Student: What is the starting design, and how does it sit on its target?

The target is an SCP domain-containing protein from Deinococcus: MTRIPTSPRLLGSLLLTCTLLLTACGGGGTPAPHQQDDQGAGPAPTAAEARMLQAVNAARATARQCQGKDFAAAPALAWNGLLGKAARAHAQDMAAHNYFDHVSPDGKTLKNRAEAAGYTDWKRLGENIAAGYSDTEIAEAMAGWLASKTGHCEALMDPAYKEVGFGYAPATGGQYSAYWVQDFGSR

The binder is a nanobody, numbered sequentially along its chain: QVQLVESGGGLVQAGGTLKLSCAASGSISNIYDMAWYRQAPGKQRELVASITSGGTTKYADSVKGRFTISKDNAENTLYLRMNSLKPEDTAVYYCKADWSTRNSVEQYWGQGTQVTVSS

Predicted structure:
């Protein structure tokens, strides 16, 4: 999905601050399975990647149509740092080599990148890519994927995925100013 | 959607030959890569041989020169011809297919077929 150039618009910002109170509650119980193991694999998300995770999970929380096909609300995806490593590598490669494709010029695929990052024993992988959206334009990138006619909305809403990683890379001197990658997985 | 069914396993004396088959059924227009894996008791599952949709093959070092992978596109059947079998080849053999679109891939596995090589 590529960004179509649009006219510049002047905007005003209204900032609302909300104070969040955190309460600690002590209690004994059985350990939660797997959550710590998954969170310990690979790098933590950047701030932009965490905002992308929030946007993806907000979209998944509501039933919607993708190209006239109904999709139920889907469970929230968990961050996976190995998928994040794969997604970052692809975004950086597209930026460095000025191309926009799921397959790199040297023939590497989503499968190759996920496995090279250490995300193995997967059952299903999926990928969305976008070009021309900065890390402050996550809502715009999401709107483009959701409106897409080429499988992006379907990937976002697919209940088979359990985890995700993202990559963002700004670019200079090429056709696009920035690249986003979303890599979805299940094991 | 896609089902993989292995056959052709069994008991064979060392030095013998077996031919494994893996029949794929369902929507097959998107199968790109297929492979044989094996798992011996107490060991991790390992790649034995793979074949791409374009016919490029790869083999584990332990089976090179003895095993041959092939695919019949008309019948959607993957084969493994195993010659000069050794007791170390004893394992459950699994068929795998990667089912790909432009932006996704899903792996399908068969249930496995037992190969037992007696000394």
């Amino acid at each position: 999905m590529t960004r179509i150039p649009t006219s510049p618009r002047l905007l005003g910002s209204l900032l609302l601050t909300c104070t969040l109170l955190l309460t600690a509650c002590g209690g004994g119980g059985t350990p939660a399975p797997h959550q710590q193991d998954d969170q310990g694999a690979g790098p933590a998300p950047t701030a932009a990647e965490a905002r992308m995770l929030q946007a993806v999970n907000a979209a998944r929380a509501t039933a919607r149509q993708c190209q006239g096909k109904d999709f139920a609300a889907a469970p929230a995806l968990a961050w996976n740092g190995l998928l994040g490593k794969a997604a970052r590598a692809h975004a950086q490669d597209m930026a460095a080599h000025n191309y926009f494709d799921h397959v790199s010029p040297d023939g590497k695929t989503l499968k190759n990148r996920a496995e090279a990052a250490g995300y193995t024993d997967w059952k299903r992988l999926g990928e969305n890519i976008a070009a021309g959206y900065s890390d402050t334009e996550i809502a715009e990138a999401m709107a483009g994927w959701l409106a897409s006619k080429t499988g992006h909305c379907e990937a976002l809403m697919d209940p088979a995925y359990k985890e995700v990683g993202f990559g963002y890379a700004p670019a200079t001197g090429g056709q696009y100013s920035a690249y986003w990658v979303q890599d979805f997985g299940s094991r | 959607q896609v089902q993989l069914v292995e056959s052709g396993g069994g008991l064979v004396q060392a030095g013998g030959t077996l031919k494994l088959s893996c029949a794929a059924s369902g929507s097959i227009s998107n199968i790109y890569d297929m492979a044989w894996y094996r798992q011996a008791p107490g060991k991790q599952r390992e790649l034995v041989a793979s074949i791409t949709s374009g016919g490029t093959t790869k083999y584990a070092d332990s089976v090179k020169g003895r095993f041959t992978i092939s695919k019949d596109n008309a019948e959607n059947t993957l084969y493994l011809r195993m010659n000069s079998l050794k007791p170390e080849d004893t394992a459950v053999y699994y068929c795998k297919a990667d089912w790909s679109t432009r932006n996704s891939v899903e792996q399908y596995w068969g249930q496995g077929t037992q190969v037992t090589v007696s000394s």

Tutor: All structures and binding outcomes here are computed, not measured. The binder's CDR3 loop lies along a target strand, with Asn103, Val105 and Gln107 making backbone hydrogen bonds to the target's Glu127, Leu125 and Lys123, respectively. Salt bridges join binder Asp98 to target Lys111, binder Arg102 to target Asp101, and binder Glu106 to target Arg124.

Student: What happens with R102K and S104D together? Arg102 has that salt bridge, while Ser104 grazes the target's Leu125, Gly126 and Tyr161.

Tutor: Predicted affinity decreases sharply, and the mutant has no reliable placement. Lysine may not reproduce arginine's bridge, or aspartate may be poorly accommodated beside the strand. The pair cannot separate these explanations.

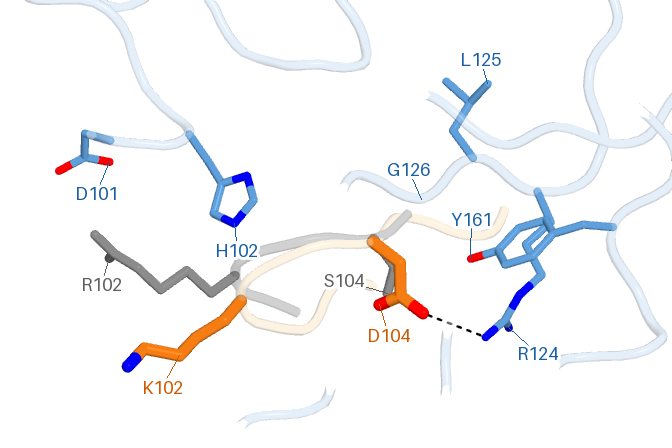
S104D and R102K near target Asp101, Leu125 and Tyr161, with old side chains gray, new ones orange and target residues blue. The close-ups each come from a single predicted structure, whose polar contacts are dashed; only those that persist from model to model count as bonds in the text.

Student: And N103S with Q107K? Asn103 rests against target His102 and hydrogen-bonds to Glu127, while Gln107 lies against target Trp122.

Tutor: Predicted affinity increases, making this the working design. Ser103 gives up asparagine's extra hydrogen bond but keeps the backbone pairing and His102 contact. Lys107 adds a hydrogen bond to Trp122's backbone. The binder shifts, bringing Arg102 against target Val103. These new contacts may help, but neither mutation can be credited alone.

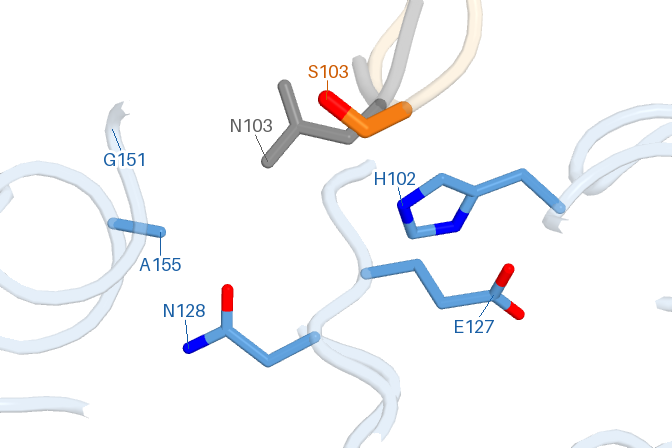
N103S beside target His102 and Glu127.

Student: How about E106Q with K107M? Glu106 contacts and bridges to target Arg124, and Lys107 holds Trp122 and Lys123.

Tutor: The pair is predicted to be very damaging, with no dependable binding position. Glutamine cannot form the salt bridge, and methionine lacks lysine's hydrogen-bonding amine. Either loss could matter.

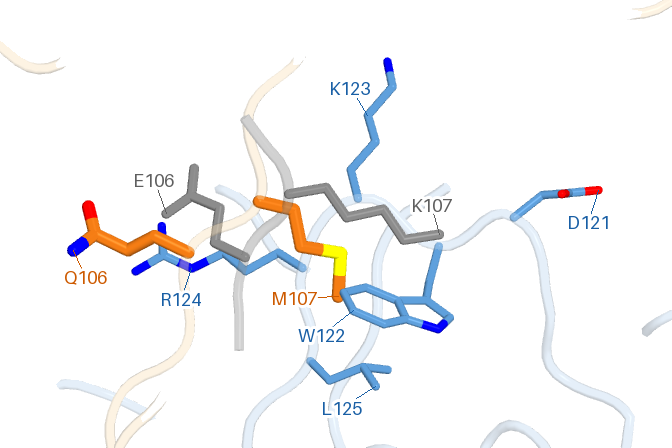
K107M and E106Q, laid onto the working design's pose, near target Trp122 and Arg124.

Student: What about D98G and K107A, at the residues meeting target Lys111 and Trp122?

Tutor: Predicted affinity decreases greatly. Gly98 has no lasting contact, and Ala107 keeps only its backbone bond to Lys123. The binder moves, placing Tyr32 and Val105 against Lys111, while its Asp33 loses a salt bridge that it makes to that lysine in the working design. The added packing apparently cannot repay these losses.

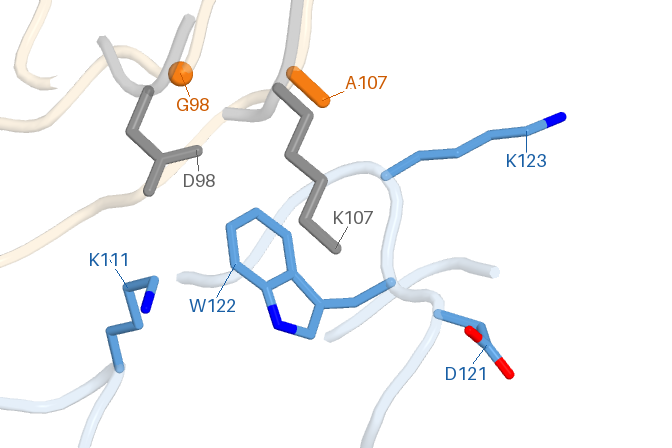
K107A and D98G near target Lys111 and Trp122.

Student: What does S104V do? Ser104 currently brushes target Leu110, Leu125 and Gly126.

Tutor: It is predicted to be strongly damaging. Valine also makes only light contact. Although Val105 reaches target Lys111, the binder loses Asp33's bridge, Arg102's contact with Val103 and Lys107's hydrogen bond to Trp122. Valine may unsettle the loop without gaining a grip of its own.

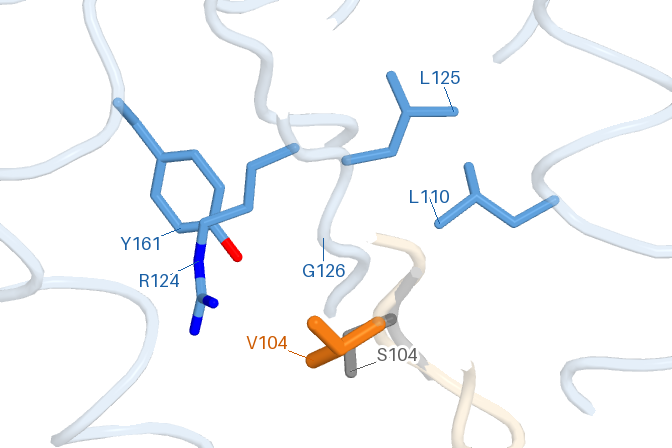
S104V among target Leu110, Arg124, Leu125 and Tyr161.

Student: Suppose S104M is paired with K107W, replacing that lightly touching serine and the lysine on target Trp122?

Tutor: Predicted affinity decreases steeply, and the complex is not confidently modelled. Tryptophan is bulky and lacks lysine's flexible amine, a plausible cause, though methionine may contribute.

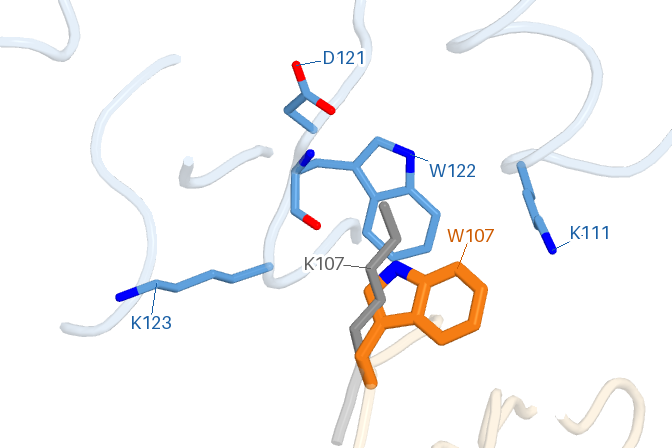
K107W near target Asp121, Trp122 and Lys123.

Student: And V105I? Val105 nestles against target Trp122 and Leu125.

Tutor: This is predicted to be highly damaging, leaving the binder's position uncertain. Isoleucine is just one carbon larger and similarly hydrophobic, which suggests a snug site with little spare room.

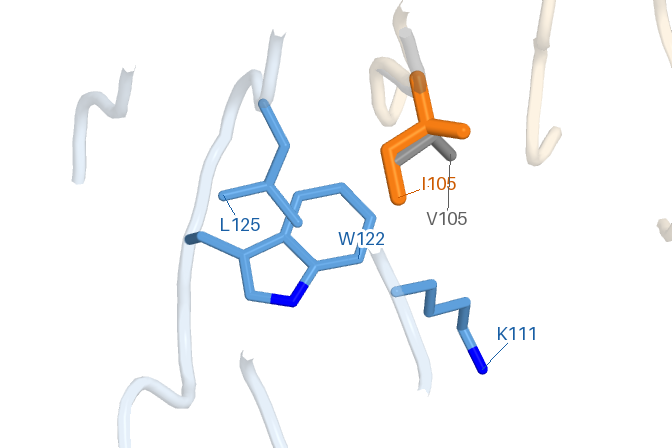
V105I beside target Lys111, Trp122 and Leu125.

Student: How does R102H fare? Arg102 bridges to target Asp101 and leans on Val103.

Tutor: There is a large decrease in predicted affinity. The histidine touches the target's His102 in place of both partners. Shorter and mostly uncharged, it is probably a poor match for Asp101.

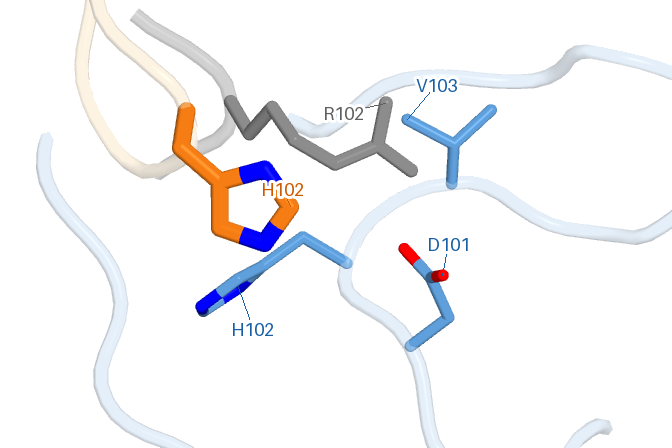
R102H near target Asp101, His102 and Val103.

Student: What of D98I with S103R? Asp98 pairs with target Lys111, and Ser103 meets His102 and Glu127.

Tutor: Together they are predicted to be severely damaging. Arg103 keeps serine's contacts, reaches target Gly151, and hydrogen-bonds to His152 and Thr150's backbone. Val105 also touches Lys111. However, Ile98 has no persistent partner and Asp33's bridge disappears. Losing the acidic contacts to Lys111 may outweigh the gains, or arginine may itself fit poorly.

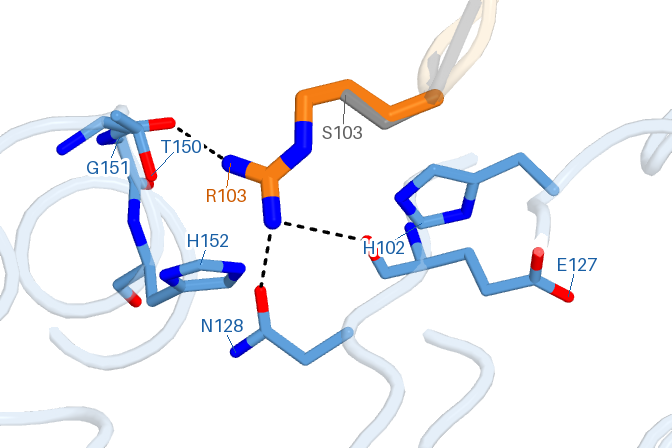
S103R near target His102, Glu127, Thr150 and His152.

Student: What if R102D reverses the charge facing target Asp101 and Val103?

Tutor: Predicted affinity decreases. The binder shifts, and Asp102 settles against target His102. Losing the salt bridge is again the likely cost, though the contacts do not explain why aspartate does less harm than histidine.

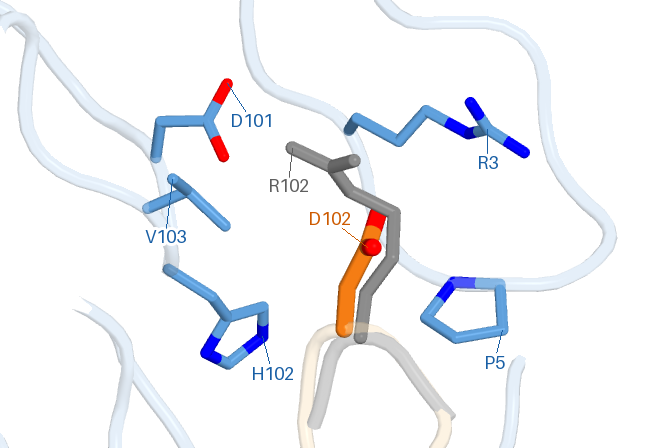
R102D near target Asp101, His102 and Val103.

Student: And R102K with K107L, at the residues holding target Asp101 and Trp122?

Tutor: The combination is predicted to be very damaging, and no trustworthy arrangement emerges. Leucine cannot make Lys107's side-chain hydrogen bond. Lysine at 102 preserves the charge, but it has only appeared in pairs, so its own effect is unclear.

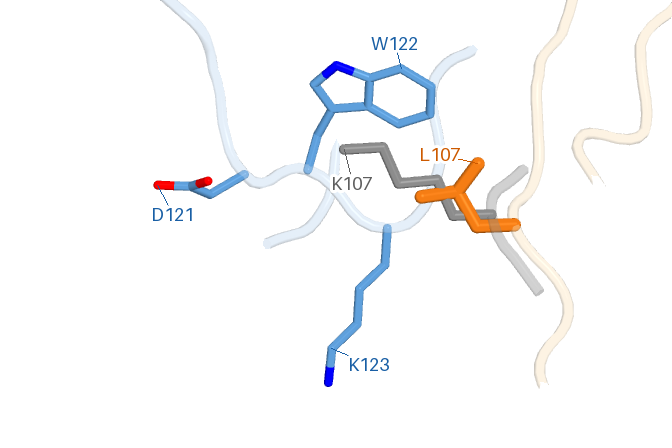
K107L beside target Asp121, Trp122 and Lys123.

Student: What comes of S104F, where serine skims target Leu110, Leu125 and Gly126?

Tutor: It is predicted to be advantageous and joins the working design. Phe104 lies against target Arg124. An aromatic ring can stack on arginine's flat, charged end or cover its aliphatic stem. Given valine's result, the benefit probably comes from reach and shape more than hydrophobicity alone.

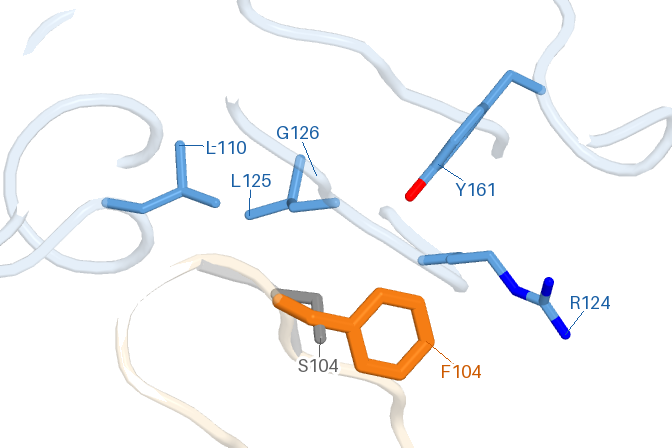
S104F near target Leu110, Arg124 and Tyr161.

Student: How about R102A with V105R? Arg102 holds target Asp101 and Val103, and Val105 sits on Trp122 and Leu125.

Tutor: Predicted affinity decreases drastically, with no convincing docked structure. Alanine removes the salt bridge, while arginine brings a long, charged side chain to a hydrophobic site. Both could contribute.

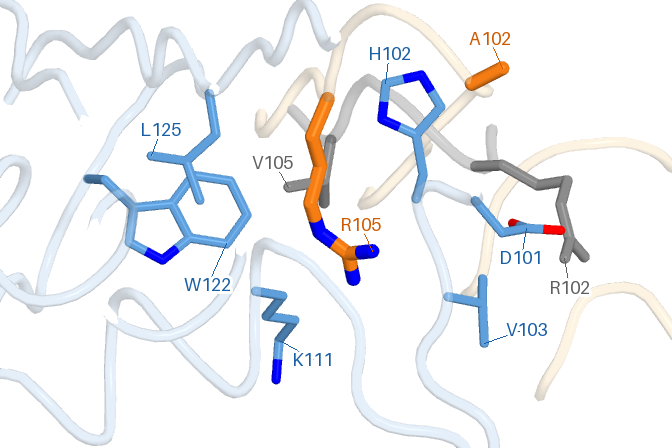
V105R and R102A near target Asp101, Trp122 and Leu125.

Student: What about Y32S in CDR1? Tyr32 has no consistent contact with the target.

Tutor: Predicted affinity increases, and the working design takes up this mutation. Ser32 has no consistent contact either, so the interface does not explain the gain. An indirect effect on the binder's loops is possible.

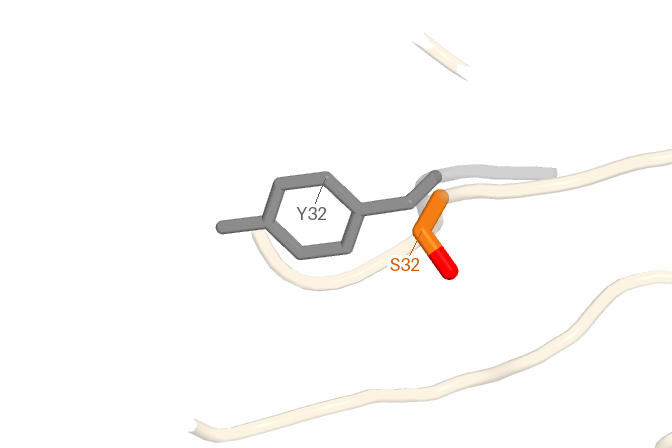
Y32S, with no target residue close enough to be drawn.

Student: And S103I, where serine touches target His102 and pairs with Glu127's backbone?

Tutor: It is predicted to be strongly damaging. Isoleucine keeps both interactions, so they offer no explanation. A bulkier, nonpolar side chain may suit this spot less well than a small polar one.

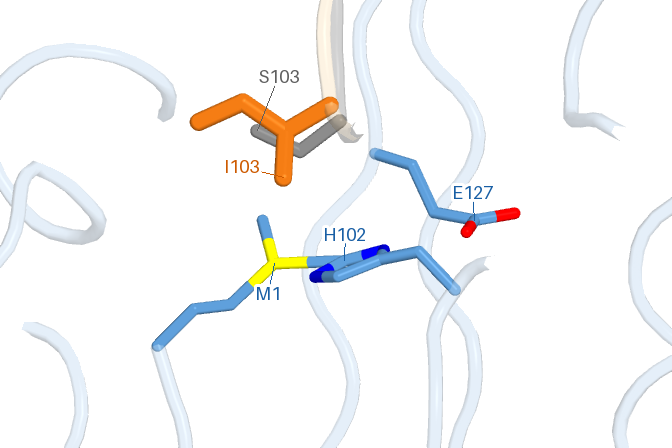
S103I near target His102 and Glu127.

Student: What do V105Y and E106D do? Val105 contacts target Trp122 and Leu125, and Glu106 bridges to Arg124.

Tutor: They greatly decrease predicted affinity. Asp106 keeps the bridge, and Tyr105 adds contacts with target Leu110 and Lys111 and a hydrogen bond to Thr109. But the binder's Asp33 and Asp98 both lose Lys111, which also moves away from the like-charged binder Lys96. The ring may displace Lys111 from its partners, though the shorter acid could share the blame.

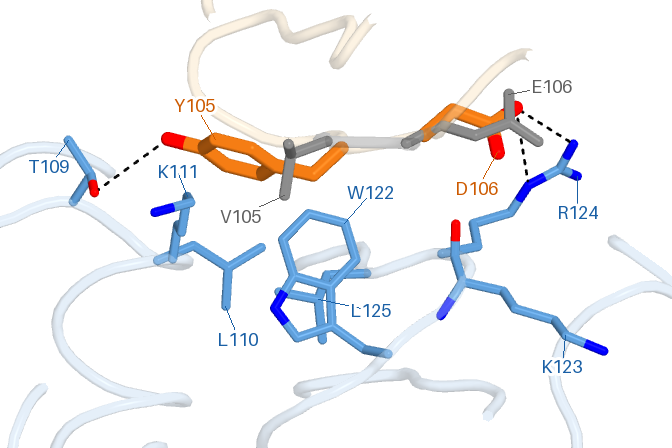
V105Y and E106D near target Thr109, Lys111, Trp122 and Arg124.

Student: And D98R with S103T? Asp98 bridges to target Lys111, while Ser103 meets His102 and Glu127.

Tutor: The pair is predicted to be highly damaging. Thr103 retains serine's contacts and Glu106 gains packing against target Arg124, but Arg98 presses a positive charge against Lys111. The binder's Asp33 loses its bridge, and Lys96 no longer neighbors Lys111. Repulsion is a likely cause, though threonine's part is not isolated.

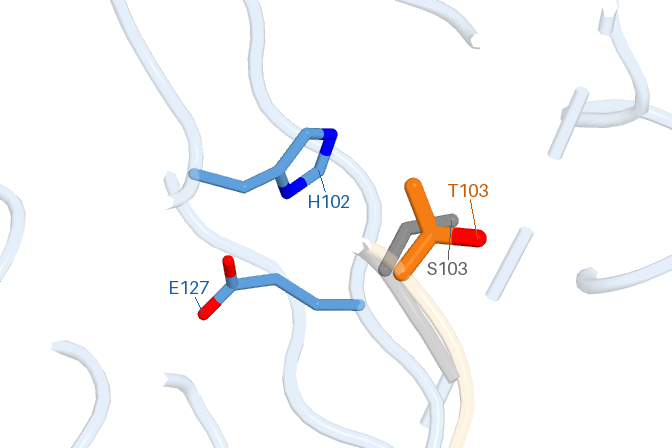
S103T beside target His102 and Glu127.

Student: Which design comes out best overall?

Tutor: The one carrying Y32S, N103S, S104F and Q107K. Its interface is confidently modelled, and its predicted affinity is far above the starting design's.

Its sequence is: QVQLVESGGGLVQAGGTLKLSCAASGSISNISDMAWYRQAPGKQRELVASITSGGTTKYADSVKGRFTISKDNAENTLYLRMNSLKPEDTAVYYCKADWSTRSFVEKYWGQGTQVTVSS

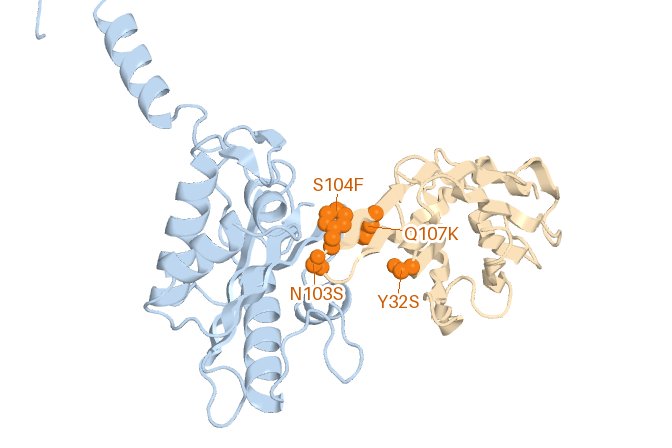
The final complex, with target pale blue, binder pale orange and side chains differing from the start as orange spheres.

Student: So what does this target want from a binder?

Tutor: The predictions favor a CDR3 that pairs, through positions 103, 105 and 107, with the target strand from Lys123 to Glu127. Along it, they favor a small serine at 103, phenylalanine at 104 against target Arg124, compact valine at 105 against Trp122 and Leu125, and lysine at 107 to reach Trp122's backbone.

They also favor complementary charges: binder Arg102 for target Asp101, Glu106 for Arg124, and Asp33 and Asp98 for Lys111. The evidence at 98, 106 and 107 comes only from paired mutations, and Asp33 is never varied. Away from the contacts, serine is preferred to tyrosine at 32.

The predictions argue against enlarging Val105, replacing Arg102, placing isoleucine at 103 or valine at 104, and stripping the acids from around target Lys111. Extra contacts do not rescue the mutants that lose those salt bridges.